Scientist: The target is a bacterial transposase zinc-ribbon domain-containing protein.

Target sequence: MSLVRENLLSRLNYTPYCGGECCKVMPRTSFNGSQFQCSSCGWVSRFEPEFIETYISRQEQLRKEQE

Starting minibinder: GNLPLLSDSEVIRRLSLGFEIVALTGDEKVFIRTLKFVKRAARQGKADAIIEVLRRQKKRKRISIAAGHMIFVILVILYSKKLISKDFVREILQ

In silico complex, binder last:
């Protein structure tokens, strides 16, 4: 886990909205070190780590292109 | 309530519109409304129509930060419901 990476995720809004079927609030999730987790309903993304890393890398690239 | 049954073409139209608005504006209310629509369409067995829209979005030359975010969340939703494979997720994120 990297504190710098988590801070970047927060600033760049990389974290997905909650995907829980019944989540009323649908907040942005936080990264718990391996998965995205919703503090409102307890939903946890169950995604392969490679997909999460690919997503983060692409969002970071898109942000650089907009700077 | 008693929401009308969706056709494939209606799912494609409304989801594509949601992507366009989110890509142009980044509007969070439209983002959330579009995700709720995806959950509804999946419950009605319209995963194939959702998949078609994802393939269309992937083909675009430029994808905004917001559109990329929406693609990812839809993939997480469909994958958690066992409606798509790892190979498909990899294809779209590639």
């Amino acid at each position: 886990m990297s504190l710098v990476r988590e801070n970047l995720l927060s600033r760049l809004n990389y974290t997905p909205y909650c995907g829980g079927e019944c989540c009323k609030v649908m907040p942005r999730t936080s990264f718990n070190g391996s998965q995205f987790q919703c503090s409102s309903c307890g939903w946890v993304s169950r995604f392969e780590p490679e997909f999460i890393e690919t997503y983060i890398s692409r969002q970071e690239q898109l942000r650089k292109e907009q700077e | 309530g008693n929401l009308p049954l969706l056709s494939d073409s209606e799912v494609i139209r409304r989801l594509s519109l949601g992507f366009e608005i989110v890509a142009l504006t980044g509007d969070e209310k439209v983002f959330i409304r579009t995700l709720k629509f995806v959950k509804r369409a999946a419950r009605q067995g319209k995963a194939d129509a959702i998949i078609e829209v994802l393939r269309r979005q992937k083909k675009r030359k430029r994808i905004s930060i917001a559109a990329g975010h929406m693609i990812f969340v839809i993939l997480v939703i469909l994958y958690s419901k066992k409606l798509i494979s790892k190979d498909f997720v990899r294809e779209i994120l590639q």

Colleague: Every structure and binding effect we discuss is a computational prediction, not a measurement.

Scientist: The first round swaps Arg43→His, Val73→Lys, Arg90→Ser and Gln94→Gly in the binder. Arg43 pairs with target Glu21, Val73 touches target Pro16, Arg90 meets target Glu50 and Phe51, and Gln94's backbone hydrogen-bonds to target Arg58. Would I regret ordering this?

Colleague: Probably; predicted binding gets far worse, with no reliable pose. Removing salt bridges may contribute, though no swap is tested alone. The starting design remains our reference.

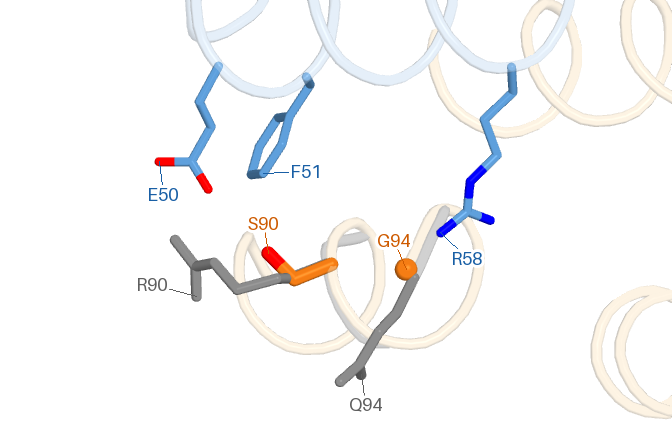
Arg90→Ser and Gln94→Gly overlaid on the reference pose, with old side chains gray, new ones orange, and target Glu50, Phe51 and Arg58 blue. Each close-up shows one of several predicted models, with close polar atoms joined by dashes; the text goes by what most predictions agree on, which may be fewer bonds.

Scientist: Would Lys46→Leu, His69→Gln, Lys86→Asp and Val89→Ala be a step backward? Lys46 has no steady partner, His69 meets target Thr15, Pro16, Tyr17 and Arg28, Lys86 meets target Glu48 and Phe51, and Val89 touches target Phe47 and Phe51.

Colleague: Yes, modelled binding worsens greatly. The pose is uncertain, but Asp86 could repel target Glu48.

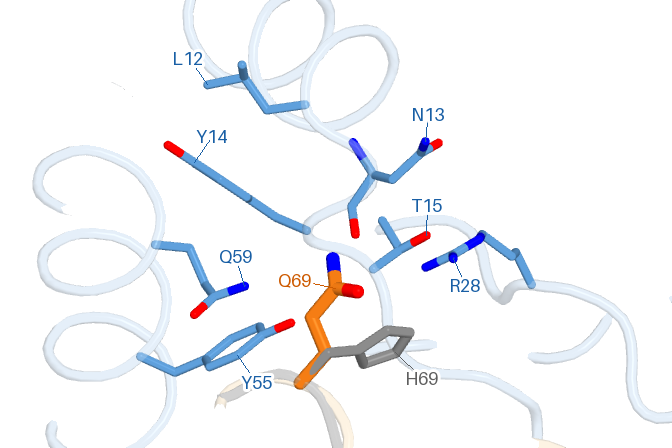
His69→Gln overlaid on the reference pose, near target Thr15 and Arg28.

Scientist: Would it bind better or worse after Arg43→Asp alone? This helix 2 arginine salt-bridges target Glu21.

Colleague: Worse, the prediction says. No clear pose emerges, but an acid facing an acid plausibly turns attraction into repulsion.

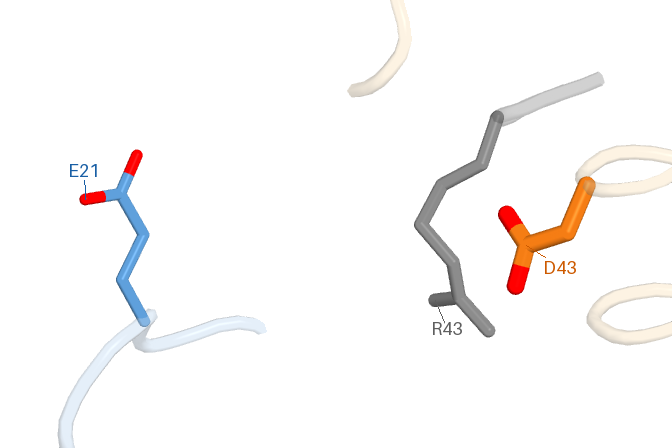
Arg43→Asp beside target Glu21.

Scientist: In helix 5, Leu93 rests against target Phe51, and its backbone hydrogen-bonds to target Arg58. Is Leu93→Thr something I'd regret?

Colleague: Probably; computed binding is far worse, and the placement is unresolved. Threonine may be too short and polar to cover that aromatic ring.

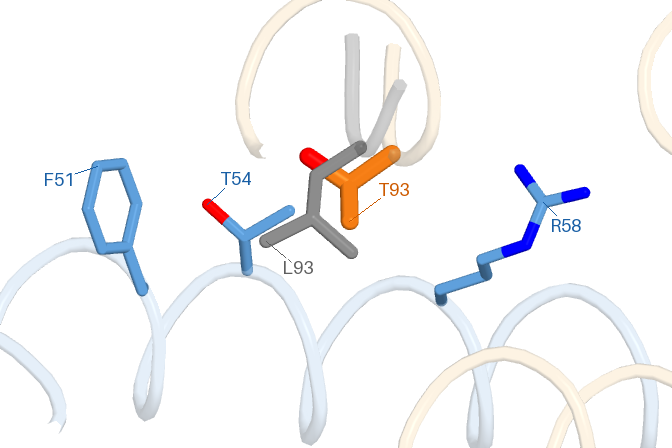
Leu93→Thr near target Phe51, Thr54 and Arg58.

Scientist: Would Val89→Trp be a step backward? This valine sits against target Phe47 and Phe51.

Colleague: Yes, a large one in the prediction. Without a dependable pose, I can only infer that tryptophan overfills the space.

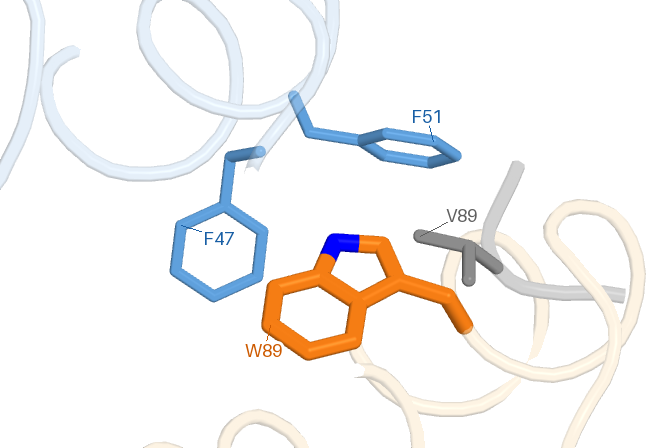
Val89→Trp beside target Phe47 and Phe51.

Scientist: Better or worse after Leu24→Lys, Ile65→Pro, Tyr79→His and Val89→Ile? Leu24 lacks steady contact, Ile65 meets target Gln59, Leu62, Arg63 and Gln66, Tyr79 touches target Phe47, and Val89 has its phenylalanine pair.

Colleague: Worse, as modelled, with no trustworthy pose. Proline might distort helix 4, but the swaps can't be separated here.

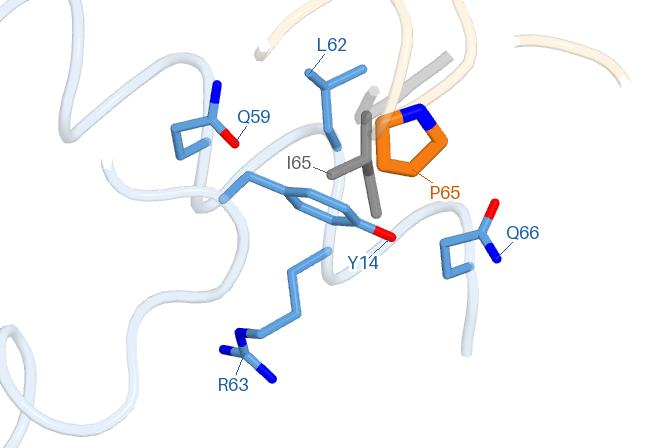
Ile65→Pro near target Gln59, Leu62, Arg63 and Gln66.

Scientist: Would I regret Lys29→Glu, Phe31→Ile, Gly68→Asp and Val89→Glu? Besides Val89's contacts, Phe31 touches target Tyr17 and Gly68 grazes target Tyr55 and Gln59. Lys29 has no lasting partner.

Colleague: Probably; expected binding falls sharply. The pose is unsettled, though burying acids against aromatic rings is likely costly.

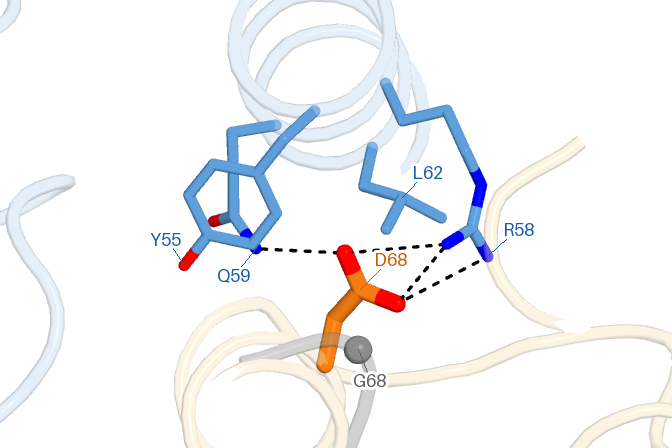
Gly68→Asp near target Tyr55 and Gln59.

Scientist: Would Phe72→Leu set us back? This helix 4 ring nestles among target Pro16, Phe36, Phe47 and Tyr55.

Colleague: Yes, predicted binding worsens. The placement is doubtful, but the smaller leucine probably underfills that aromatic pocket.

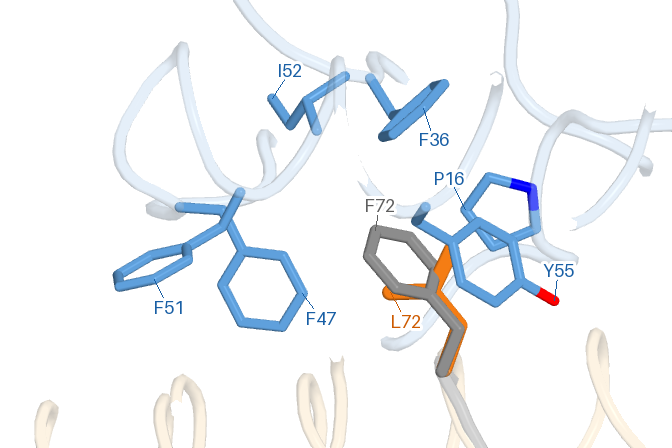
Phe72→Leu among target Pro16, Phe36, Phe47 and Tyr55.

Scientist: Better or worse after Ile51→Lys, Arg60→Lys, His69→Gln and Val89→Ile? The first two lack steady contacts, His69 holds the target's Thr15–Tyr17 stretch and Arg28, and Val89 meets the phenylalanines.

Colleague: Predicted binding is much worse, without a convincing pose. Both rounds containing Gln69 fare badly, which casts suspicion on it without isolating it.

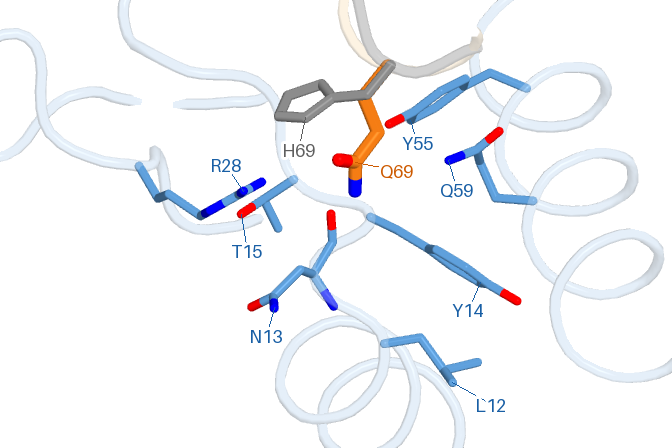
His69→Gln overlaid on the reference pose, near target Tyr14, Thr15 and Arg28.

Scientist: Would I regret Ala23→Leu, Phe31→Met, Ile65→Met and Tyr79→His? Ala23 has no regular partner, Phe31 touches target Tyr17, Ile65 lies along the target helix around Leu62, and Tyr79 meets target Phe47.

Colleague: No, computed binding improves, and all four enter the reference. Met31 and His79 keep those partners, while Leu23 still has none. Met65 trades target Gln66 for Tyr14, so its flexible reach may help, though the credit is shared.

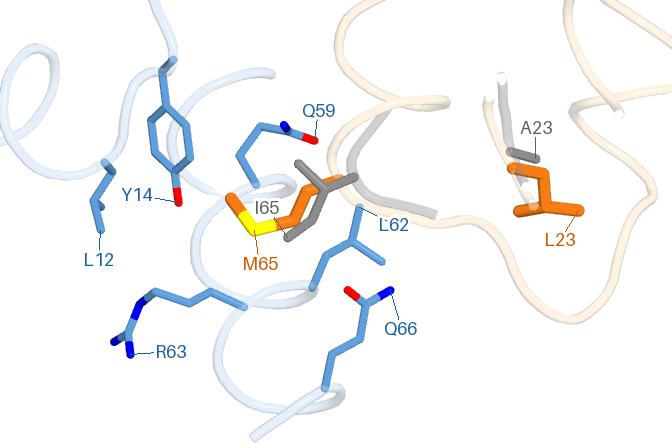
Ile65→Met and Ala23→Leu, with target Tyr14, Gln59, Leu62 and Arg63.

Scientist: Would Gln94→Met be a step backward? This terminal residue's backbone hydrogen-bonds to target Arg58.

Colleague: No, the prediction is more like standing still, so the reference keeps Gln94. Met94 makes no lasting contact, suggesting that bond matters little.

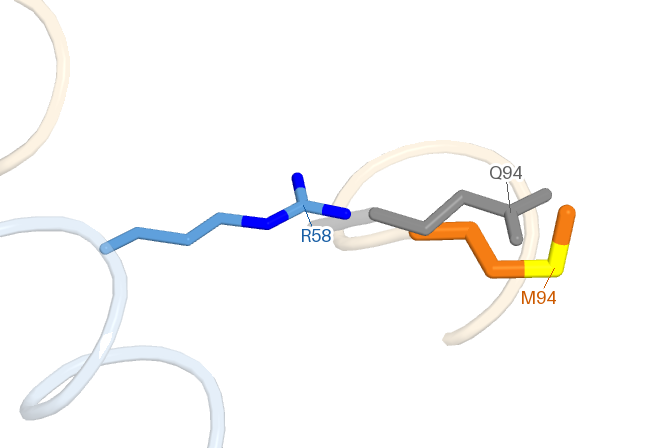
Gln94→Met near target Arg58.

Scientist: Better or worse after Val73→Asn? This helix 4 valine touches target Pro16.

Colleague: Far better in the model, and it becomes the reference. Asn73 touches target Pro16 and Tyr17 and hydrogen-bonds to Tyr17's backbone, probably anchoring that loop. Nearby, binder His69 gains a hydrogen bond to target Tyr55.

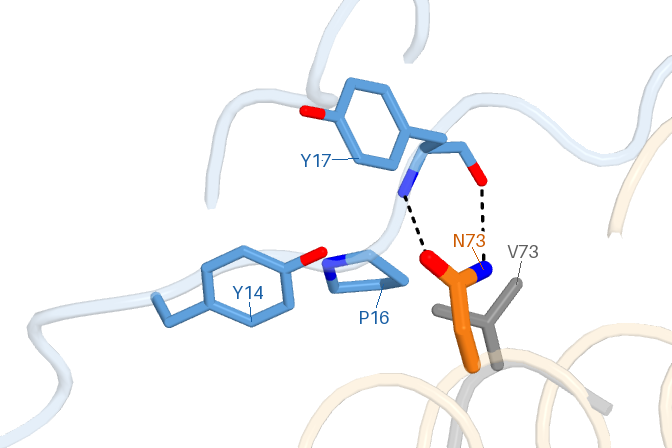
Val73→Asn beside target Tyr14, Pro16 and Tyr17.

Scientist: Would I regret Lys86→His? The lysine lies against target Glu48 and Phe51, salt-bridging the glutamate.

Colleague: Probably; predicted binding gets worse. His86 touches both but loses the salt bridge, likely because histidine is shorter and mostly neutral.

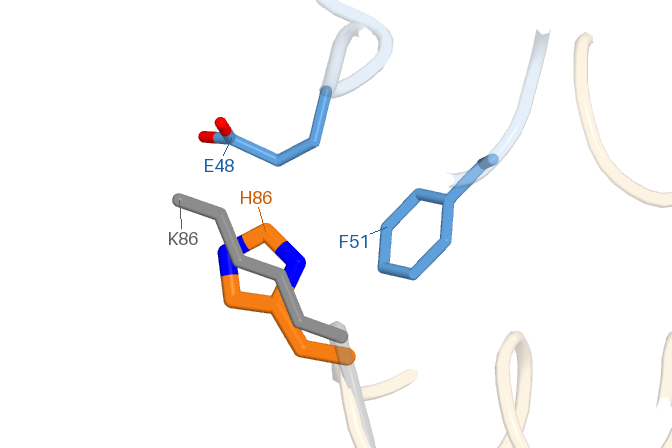
Lys86→His beside target Glu48 and Phe51.

Scientist: Would Met31→Phe, Phe72→Leu, Asn73→His and Arg90→Glu set us back? Met31 brushes target Tyr14 and Tyr17, Phe72 occupies the aromatic pocket, Asn73 bonds to target Tyr17, and Arg90 meets target Glu50 and Phe51.

Colleague: Yes, modelled binding drops steeply and the binder shifts. Phe31 touches target Tyr17, but Leu72 leaves target Phe36 and Phe47, His73 lacks the backbone bond, and Glu90 loses its partners. Any of these could contribute.

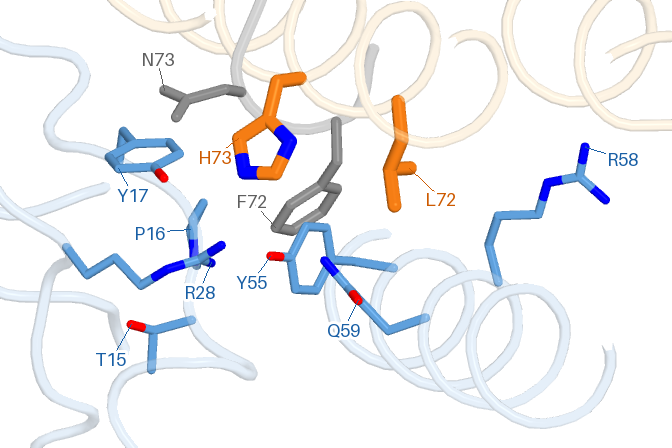
Phe72→Leu and Asn73→His near target Pro16, Tyr17, Tyr55, Arg58 and Gln59.

Scientist: Better or worse after Ile21→Lys, Phe37→Leu, Ile71→Thr and Val89→Ile? Only Val89 steadily touches the target, at Phe47 and Phe51.

Colleague: Better, as computed, so all four join the reference. Ile89 keeps both rings, and the other three still lack steady contacts. Binder Met31, Phe72 and Asn73 now touch target Tyr14, perhaps reflecting a snugger fit. Ile89 also appeared in two losing rounds, so the cause stays unclear.

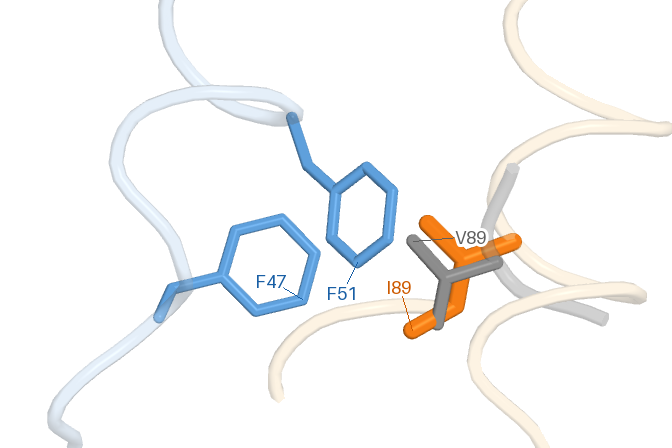
Val89→Ile beside target Phe47 and Phe51.

Scientist: Would I regret Lys36→Leu, Lys39→Glu, Ile63→Leu and Lys86→Arg? Lys36 touches target Met26, Lys39 hydrogen-bonds to the backbones of target Cys18 and Gly20, Ile63 touches target Leu62, and Lys86 pairs with target Glu48.

Colleague: Probably; expected binding is far worse. Leu36, Leu63 and Arg86 keep their partners, but Glu39 loses contact, and binder Arg43's salt bridge to target Glu21 disappears. The charge reversal is the likeliest cause, though it isn't isolated.

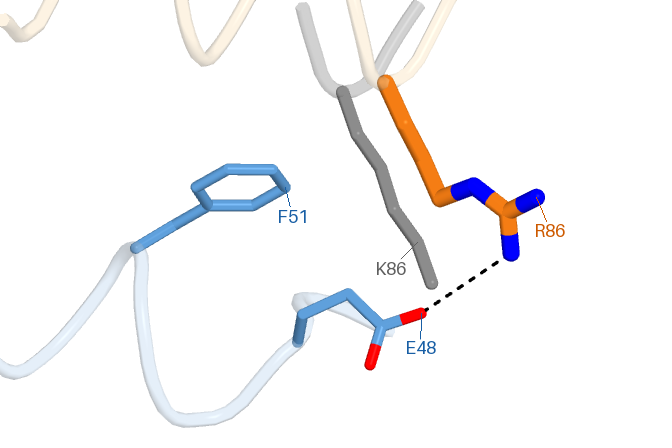
Lys86→Arg beside target Glu48 and Phe51.

Scientist: Which design is best overall?

Colleague: The current reference, predicted to bind far better than the start. It carries Ile21→Lys, Ala23→Leu, Phe31→Met, Phe37→Leu, Ile65→Met, Ile71→Thr, Val73→Asn, Tyr79→His and Val89→Ile.

Final sequence: GNLPLLSDSEVIRRLSLGFEKVLLTGDEKVMIRTLKLVKRAARQGKADAIIEVLRRQKKRKRISMAAGHMTFNILVILHSKKLISKDFIREILQ

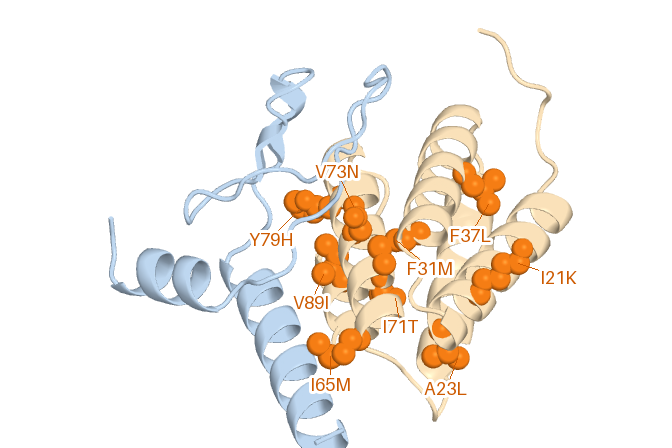
The final complex, with the target pale blue, the binder pale orange and changed side chains as orange spheres.

Scientist: So what does this target want from a binder?

Colleague: The predictions favor well-sized hydrophobic side chains over the target's Phe36, Phe47, Phe51 and Tyr55: phenylalanine at binder position 72, valine or isoleucine at 89, and leucine at 93. Along the target's Tyr14–Gly20 loop they favor hydrogen-bonding residues, most clearly binder Asn73, and probably His69 and Lys39. Positive charges at binder 43, 86 and, less certainly, 90 complement target Glu21, Glu48 and Glu50. They argue against acids facing those glutamates, smaller side chains at 72 or 93, and tryptophan's bulk at 89.